Mutating a minibinder against DNA polymerase III subunit epsilon

The target is DNA polymerase III subunit epsilon from Bacillales, possibly a single domain of it.

Target sequence: MNTNKDNNDVIFLTNPTERIMHPFYNKQIVFTGALSTMTRAEAAKKARACGGLMQGAVTKDTAFVILGHNRRGKSTKHLKAEQLIQLGHDIQIIAEDDFIWLISMQKEYIPSSLQ

Starting binder: EAEREEIRALRREVARLLRILFARAERGGNRISQVILRYIEDLIYHQDLEPSFIRKEIRRLRRKLQ

Predicted structure:
């Protein structure tokens, strides 16, 4: 395989003259449940470092709902997010593992030319 | 130098893993996986990265295959 050719099916999010934007950048993020790897305060700090906007309630403007552990089934926030998704709103409910993956890549998206 | 050769080899392995995982994510309609994989692709080919970061991502990508 050779990847330098092209990915015509891939959305063109990369521009050589622009910063590569973290997926959380300028996106409203809501946490629900207890994370197994860090406190919610630590998680919020890391999400803010990626440009995320921390919110306390799920609304139609929420982009990501981060699911922590909830031993009693779905939280109210989780259920609200599912309701809004059914109504057509662009909300992604994501697992703790995916959240941790995303925040681990925060520093690498700043182009060296801006440093 | 040896570090530059290591980075090229690591990028080739990432590219191999990404192709497999993109195909799987597309078949399963897994939106967040596609978001994450595209971000990794952008980083790997458009940033100077430490080999340790790339190795960490390779481990994560391999676990996703299992």
């Amino acid at each position: 395989m050779n990847t330098n050719k092209d990915n015509n099916d891939v959305i063109f999010l990369t521009n050589p003259t622009e910063r590569i934007m973290h997926p959380f950048y300028n996106k409203q993020i809501v946490f629900t449940g207890a994370l197994s790897t860090m406190t919610r305060a630590e998680a919020a700090k890391k999400a803010r470092a990626c440009g995320g906007l921390m919110q306390g309630a799920v609304t139609k403007d929420t982009a990501f709902v981060i699911l922590g552990h909830n031993r009693r089934g779905k939280s109210t926030k989780h259920l609200k997010a599912e309701q809004l998704i059914q109504l057509g709103h662009d909300i992604q409910i994501i697992a703790e593992d995916d959240f941790i993956w995303l925040i681990s890549m925060q520093k690498e998206y700043i182009p060296s030319s801006l440093q | 130098e040896a570090e530059r050769e290591e980075i090229r080899a690591l990028r080739r392995e990432v590219a191999r893993l990404l192709r497999i995982l993109f195909a799987r994510a597309e078949r399963g309609g897994n939106r967040i996986s596609q978001v994450i994989l595209r971000y990794i692709e952008d980083l790997i080919y458009h940033q100077d990265l430490e080999p340790s970061f790339i190795r960490k991502e390779i481990r994560r990508l391999r676990r996703k295959l299992q």

Every structure and binding effect described here is predicted by computation, not measured.

1. Problem: What does Q47A do in a binder loop? Solution: It is predicted to boost binding greatly and gives the new working design. Q47 only grazes target I20 and P111, and alanine makes no lasting contact. The binder shifts, bringing its F22 and R38 against target L13 and its Y39 against target M21. The benefit may come from this repositioning.

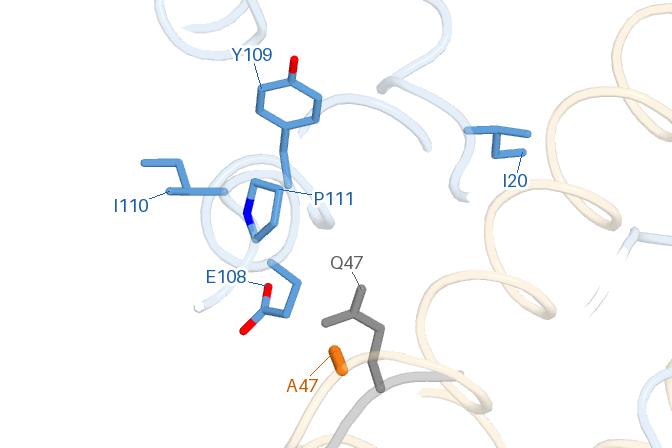
Q47A near target I20 and P111, with the old side chain gray, the new one orange and target residues blue. Only one of the repeated predictions is pictured each time, with dashes for its possible hydrogen bonds; the text follows the consensus of the predictions, so the two can differ.

2. Problem: How does R12Y+Y39L+L43F, in helices 1 and 2, fare? Solution: Computed binding goes down sharply, and the variant cannot be placed reliably. R12 lay against target N8 and D9, while Y39 covered target I20 through P23 and M105. Leucine may be too small to replace that ring, though no mutation is isolated.

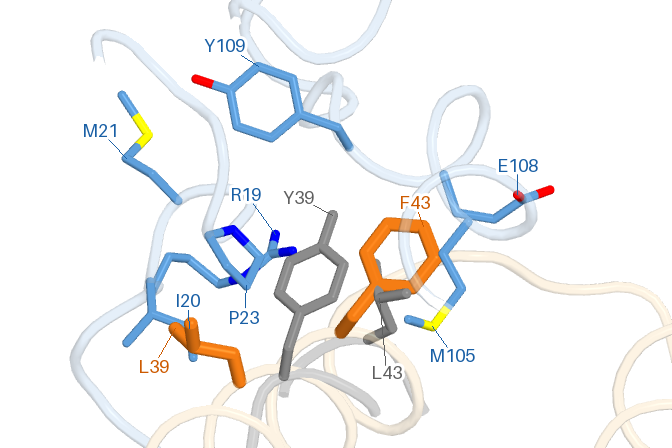
Y39L+L43F, overlaid on the earlier pose, near target I20, P23 and M105.

3. Problem: What about R19N+F22L+R38E, in the same helices? Solution: It is predicted to be tolerated, and the working design stays. The binder adopts a different pose, giving up contacts from R19 to target N7 and F12, F22 to target L13, and R38 to target L13 and T14. These appear dispensable in the new pose.

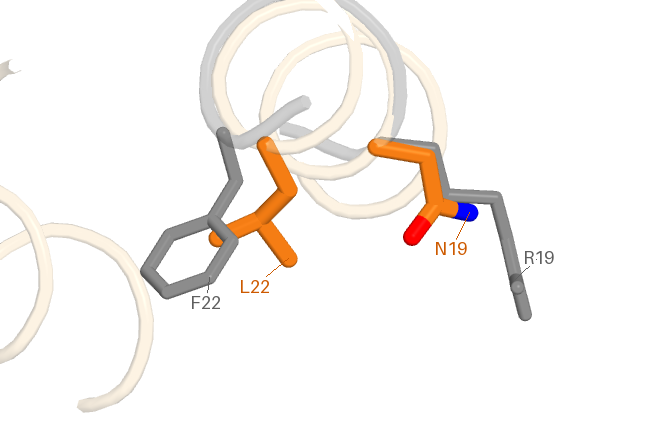
R19N+F22L, with the old binder overlaid on the new pose and no target residue near enough to draw.

4. Problem: What follows from R60F in helix 3? Solution: The variant is expected to be a weaker binder. Phenylalanine lies against target W101 and S104 but cannot make arginine's hydrogen bond to S104, which may matter in this setting.

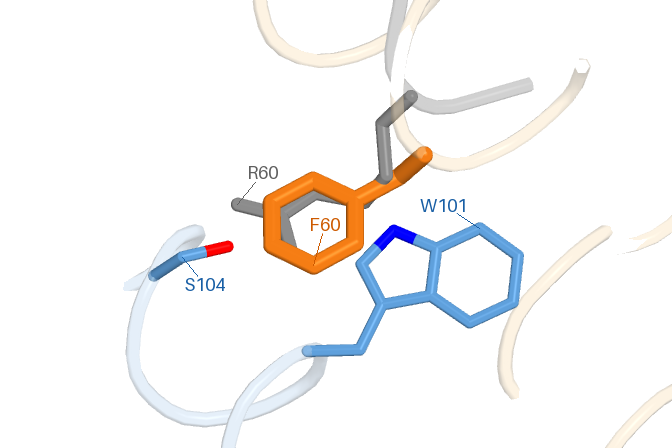
R60F beside target W101 and S104.

5. Problem: How does R8I+E57I, in helices 1 and 3, affect binding? Solution: Computed binding goes down. Position 8 has no persistent contact either way. Isoleucine cannot keep E57's hydrogen bond to target W101, a plausible cost, and the shifted binder also loses the salt bridge from its R31 to target D90.

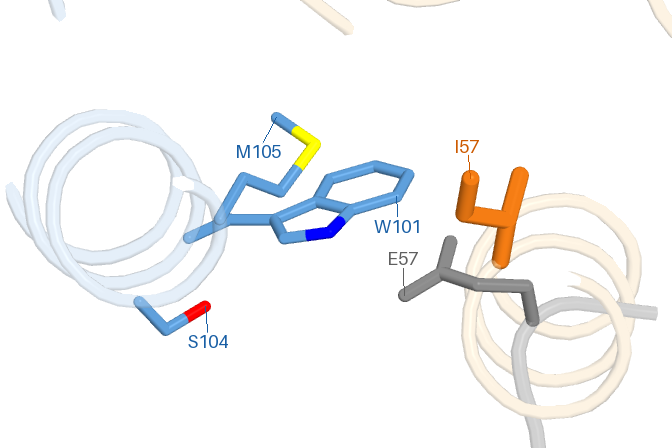
E57I beside target W101, S104 and M105.

6. Problem: What does H46N do in helix 2? Solution: It is predicted to be damaging. Histidine rests on target P16 and R19, whereas the smaller asparagine meets target I20. The accompanying shift, which pulls binder R31 off target D90 and Q92, may explain the decline.

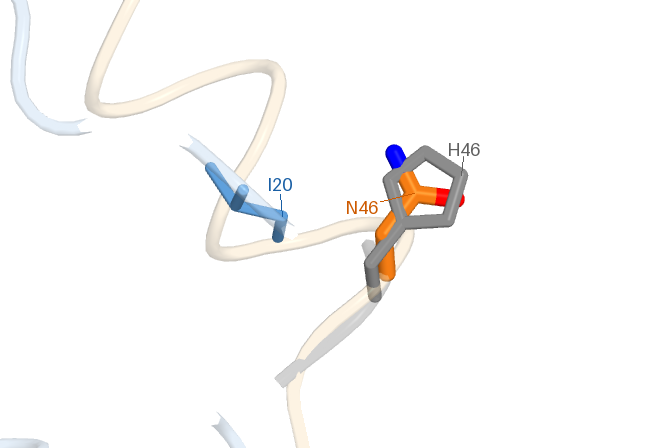
H46N near target I20, with the old binder overlaid on the new pose.

7. Problem: How does L18Q+D42E, in helices 1 and 2, compare? Solution: It is predicted to diminish binding. L18's contact with target F12 disappears. D42 formed a salt bridge with target R19 and a hydrogen bond to the target I20 backbone, but glutamate only brushes I20. The charge is unchanged, so length may matter here.

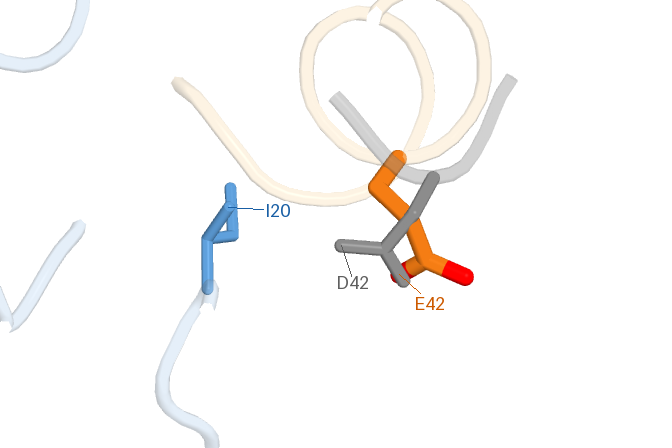
D42E near target I20, with the old binder overlaid on the new pose.

8. Problem: What happens with F22L+D42L+F53Y, one in each helix? Solution: A much weaker binder is expected. Leucine at 42 cannot pair with target R19, L22 leaves target L13, and Y53 adds only glancing contact. Binder E41 also loses hydrogen bonds to the target's L13 and T14 backbone. Since F22L appeared in a tolerated variant, D42L is the likelier suspect.

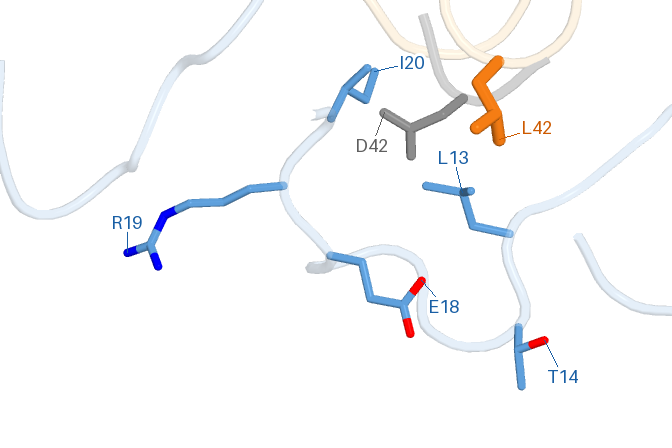
D42L near target L13, R19 and I20.

9. Problem: What is the effect of K56E+E57Q in helix 3? Solution: Computed binding goes up, and both mutations join the working design. Glutamine keeps the hydrogen bond to target W101, so that bond needs no negative charge. Position 56 stays clear of the target. The contacts do not explain the gain.

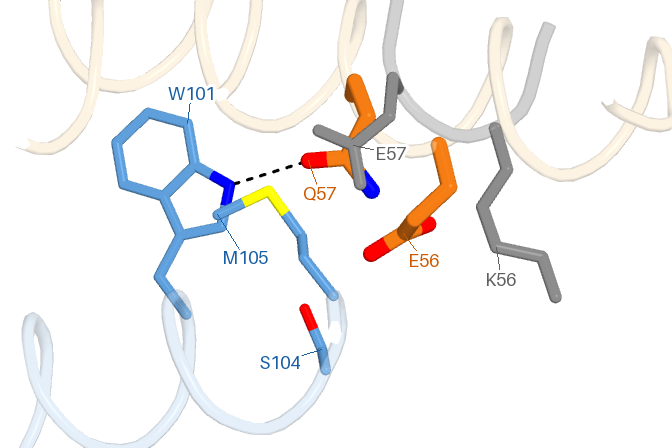
K56E+E57Q near target W101, S104 and M105.

10. Problem: How does S33I+R60F, in helices 2 and 3, fare? Solution: The pair is predicted to be damaging. I33 reaches target Q92, and F60 stays on target W101. However, binder R31 loses its salt bridge to target D90, and binder I32 its backbone hydrogen bond to target Q92. These polar losses may outweigh the added packing.

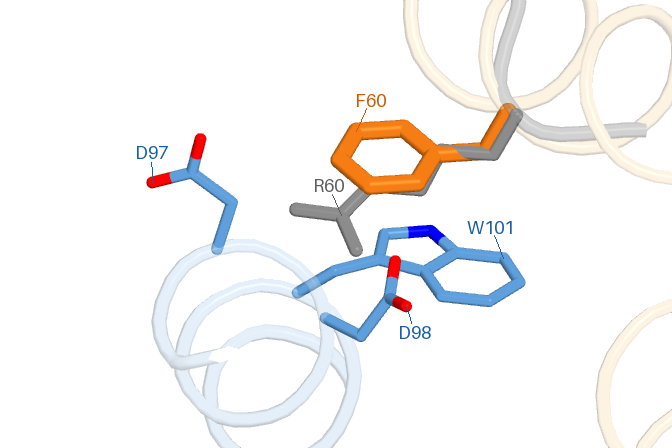
R60F near target D98 and W101, with the old binder overlaid on the new pose.

11. Problem: What does L43N+H46E do in helix 2? Solution: Computed binding goes down steeply. L43 lay against target M105 and Y109, a hydrophobic patch that the polar asparagine largely abandons. E46 trades target P16 and R19 for a salt bridge with target K107 as the binder shifts, apparently too little compensation.

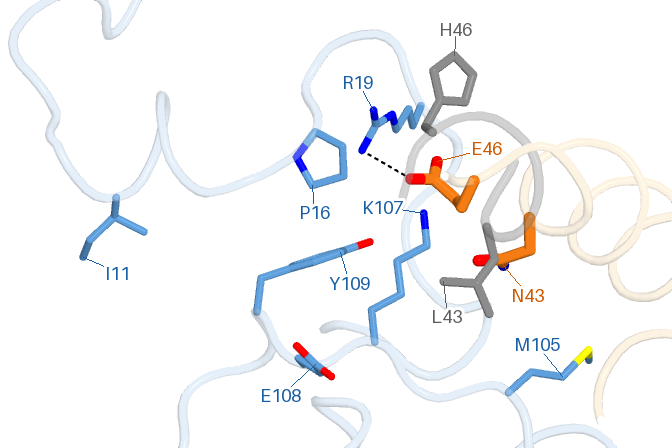
L43N+H46E near target P16, R19, M105, K107 and Y109.

12. Problem: What about Y39L+E41T+D42V, all in helix 2? Solution: It is predicted to diminish binding severely. L39 retains target P23 and M105 but loses I20 through H22. T41 drops E41's hydrogen bonds to target F12 through T14, and V42 cannot form the salt bridge with target R19. Any of these losses could contribute.

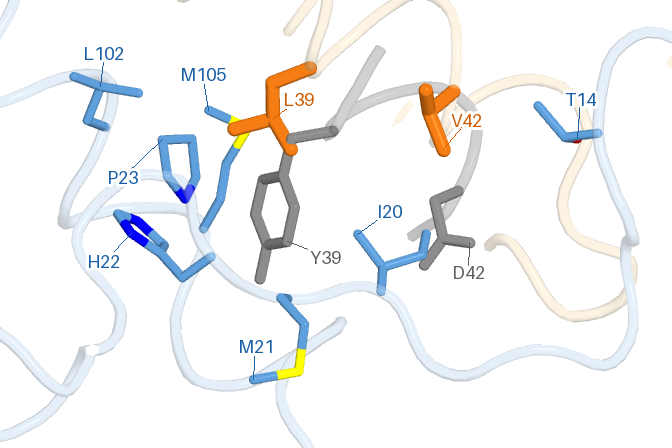
Y39L+D42V near target I20, M21, H22, P23 and M105.

13. Problem: How does L18F+R38W+K64R, spread across the helices, compare? Solution: The variant is expected to be a weaker binder. R64 preserves lysine's contacts with target D98 and W101. The new rings find little to rest on: F18 makes no stable contact, and W38 leaves target L13 and T14. Their bulk may be unhelpful.

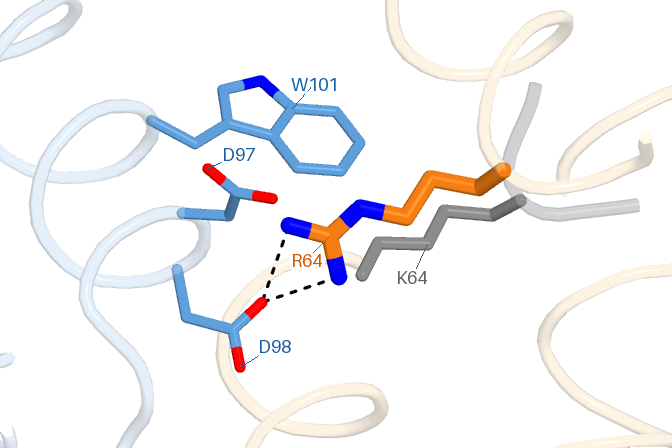
K64R beside target D97, D98 and W101.

14. Problem: What does R60F do alone, with E56 and Q57 now in helix 3? Solution: It is predicted to be highly damaging. Both side chains lie on target W101, so local contacts explain little. Farther away, binder R31 and I32 lose their hold on target Q92, and binder R19 leaves target F12.

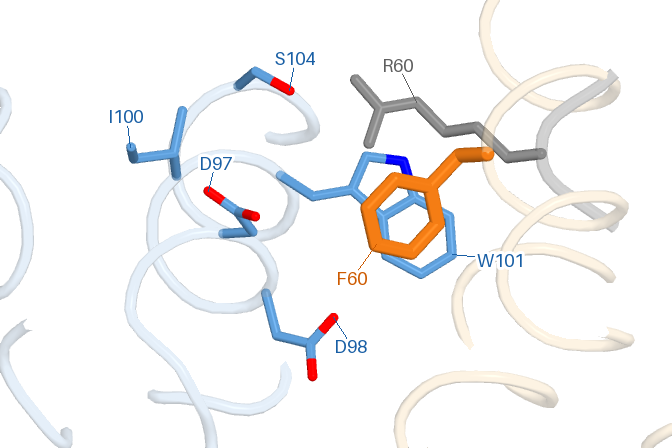
R60F near target I100, W101 and S104.

15. Problem: What follows from F22W+H46R+K64S, one per helix? Solution: Computed binding barely changes, and the working design stands. W22 leaves target F12 and L13, and S64 forfeits the salt bridge to target D98. R46 approaches the like-charged target R19, but hydrogen-bonds to the target I20 backbone and rests on target Y109. Gains and losses may cancel.

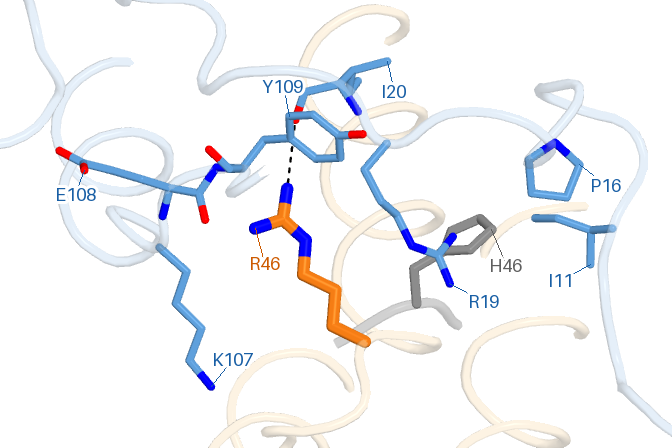
H46R near target R19, I20 and Y109.

16. Problem: How does F22Y+I32Q+E41Q, in helices 1 and 2, fare? Solution: A far weaker binder is expected. The polar Q32 leaves target I94 and D98 for the area around K27, F64 and D90, and binder I36 loses target D98 and W101. Y22 disengages, while Q41 gives up the hydrogen bonds to target F12 through T14. Disrupted helix 2 packing is one plausible cause.

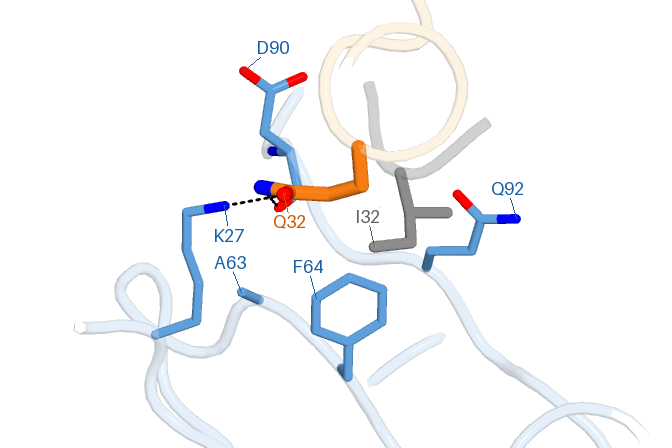
I32Q near target K27, F64, D90 and Q92, with the old binder overlaid on the new pose.

17. Problem: What is the effect of E41D+R60F+L61M, in helices 2 and 3? Solution: It is predicted to be advantageous, and all three enter the working design. The shorter D41 keeps the hydrogen bonds to target F12 through T14, and binder D42 gains a backbone bond to T14. F60 now spans target I100, W101 and S104, M61 stays on W101, and binder Q57 gains a hydrogen bond to S104. R60F alone lowered computed binding, so its companions may let the ring settle better, though their shares cannot be separated.

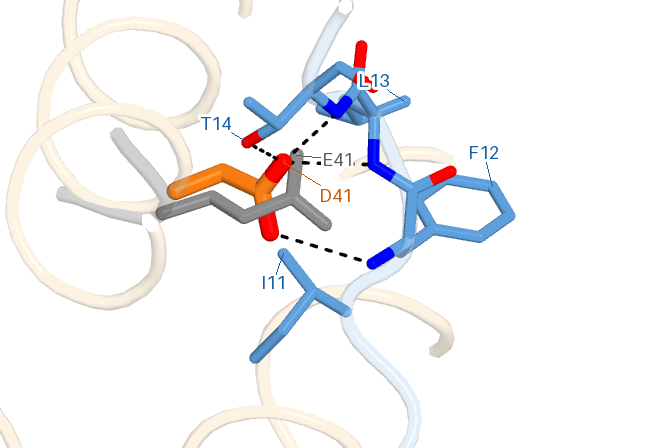
E41D beside target I11, F12, L13 and T14.

18. Problem: What does R8M+R11M do in helix 1? Solution: Computed binding goes down. Only R11 touched the target, faintly, at D9, and neither methionine engages it. The binder shifts, and its D41 loses hydrogen bonds to target T14. Removing positive charge near the target's D6 and D9 may contribute.

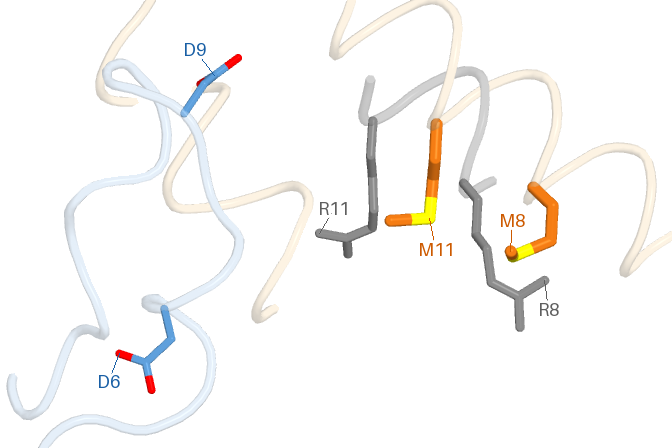
R8M+R11M near target D6 and D9.

The best design is variant 17, carrying E41D+Q47A+K56E+E57Q+R60F+L61M. It is expected to be a much stronger binder than the starting design, and its interface is predicted with confidence.

Final binder: EAEREEIRALRREVARLLRILFARAERGGNRISQVILRYIDDLIYHADLEPSFIREQIRFMRRKLQ

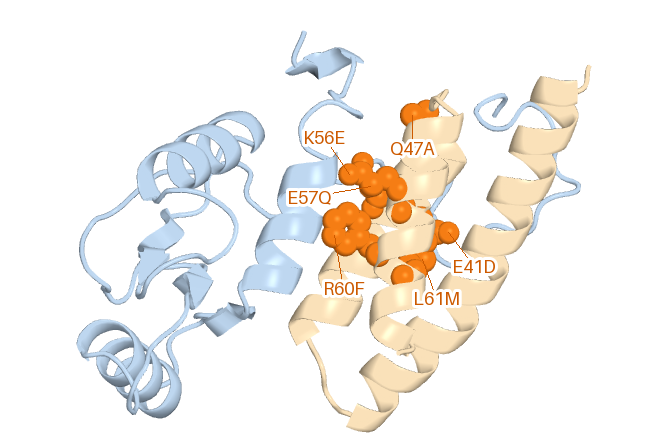
The final complex, with the target pale blue, the binder pale orange and the mutated side chains as orange spheres.

For this target, the predictions favor an interface carried mainly by helix 2. Hydrophobic binder residues I32, I36, I40 and L43 cover target I94, W101, L102, M105 and Y109, and the large ring of Y39 spans target I20 through P23. Polar contacts flank them: R31 pairs with target D90, an acid at 41 bonds to target F12 through T14, and aspartate at 42 pairs with target R19.

On helix 3, they favor a hydrogen-bonding glutamine at 57 and packing from 60 and 61 against target W101, with F60 favored only alongside D41 and M61. Alanine suits loop position 47, while 22 and 64 can change in some combinations.

The predictions argue against shrinking Y39, replacing D42, or putting polar residues at 32 or 43, although this evidence comes from combined mutations. They also disfavor asparagine at 46 and replacing both arginines at 8 and 11 with methionine.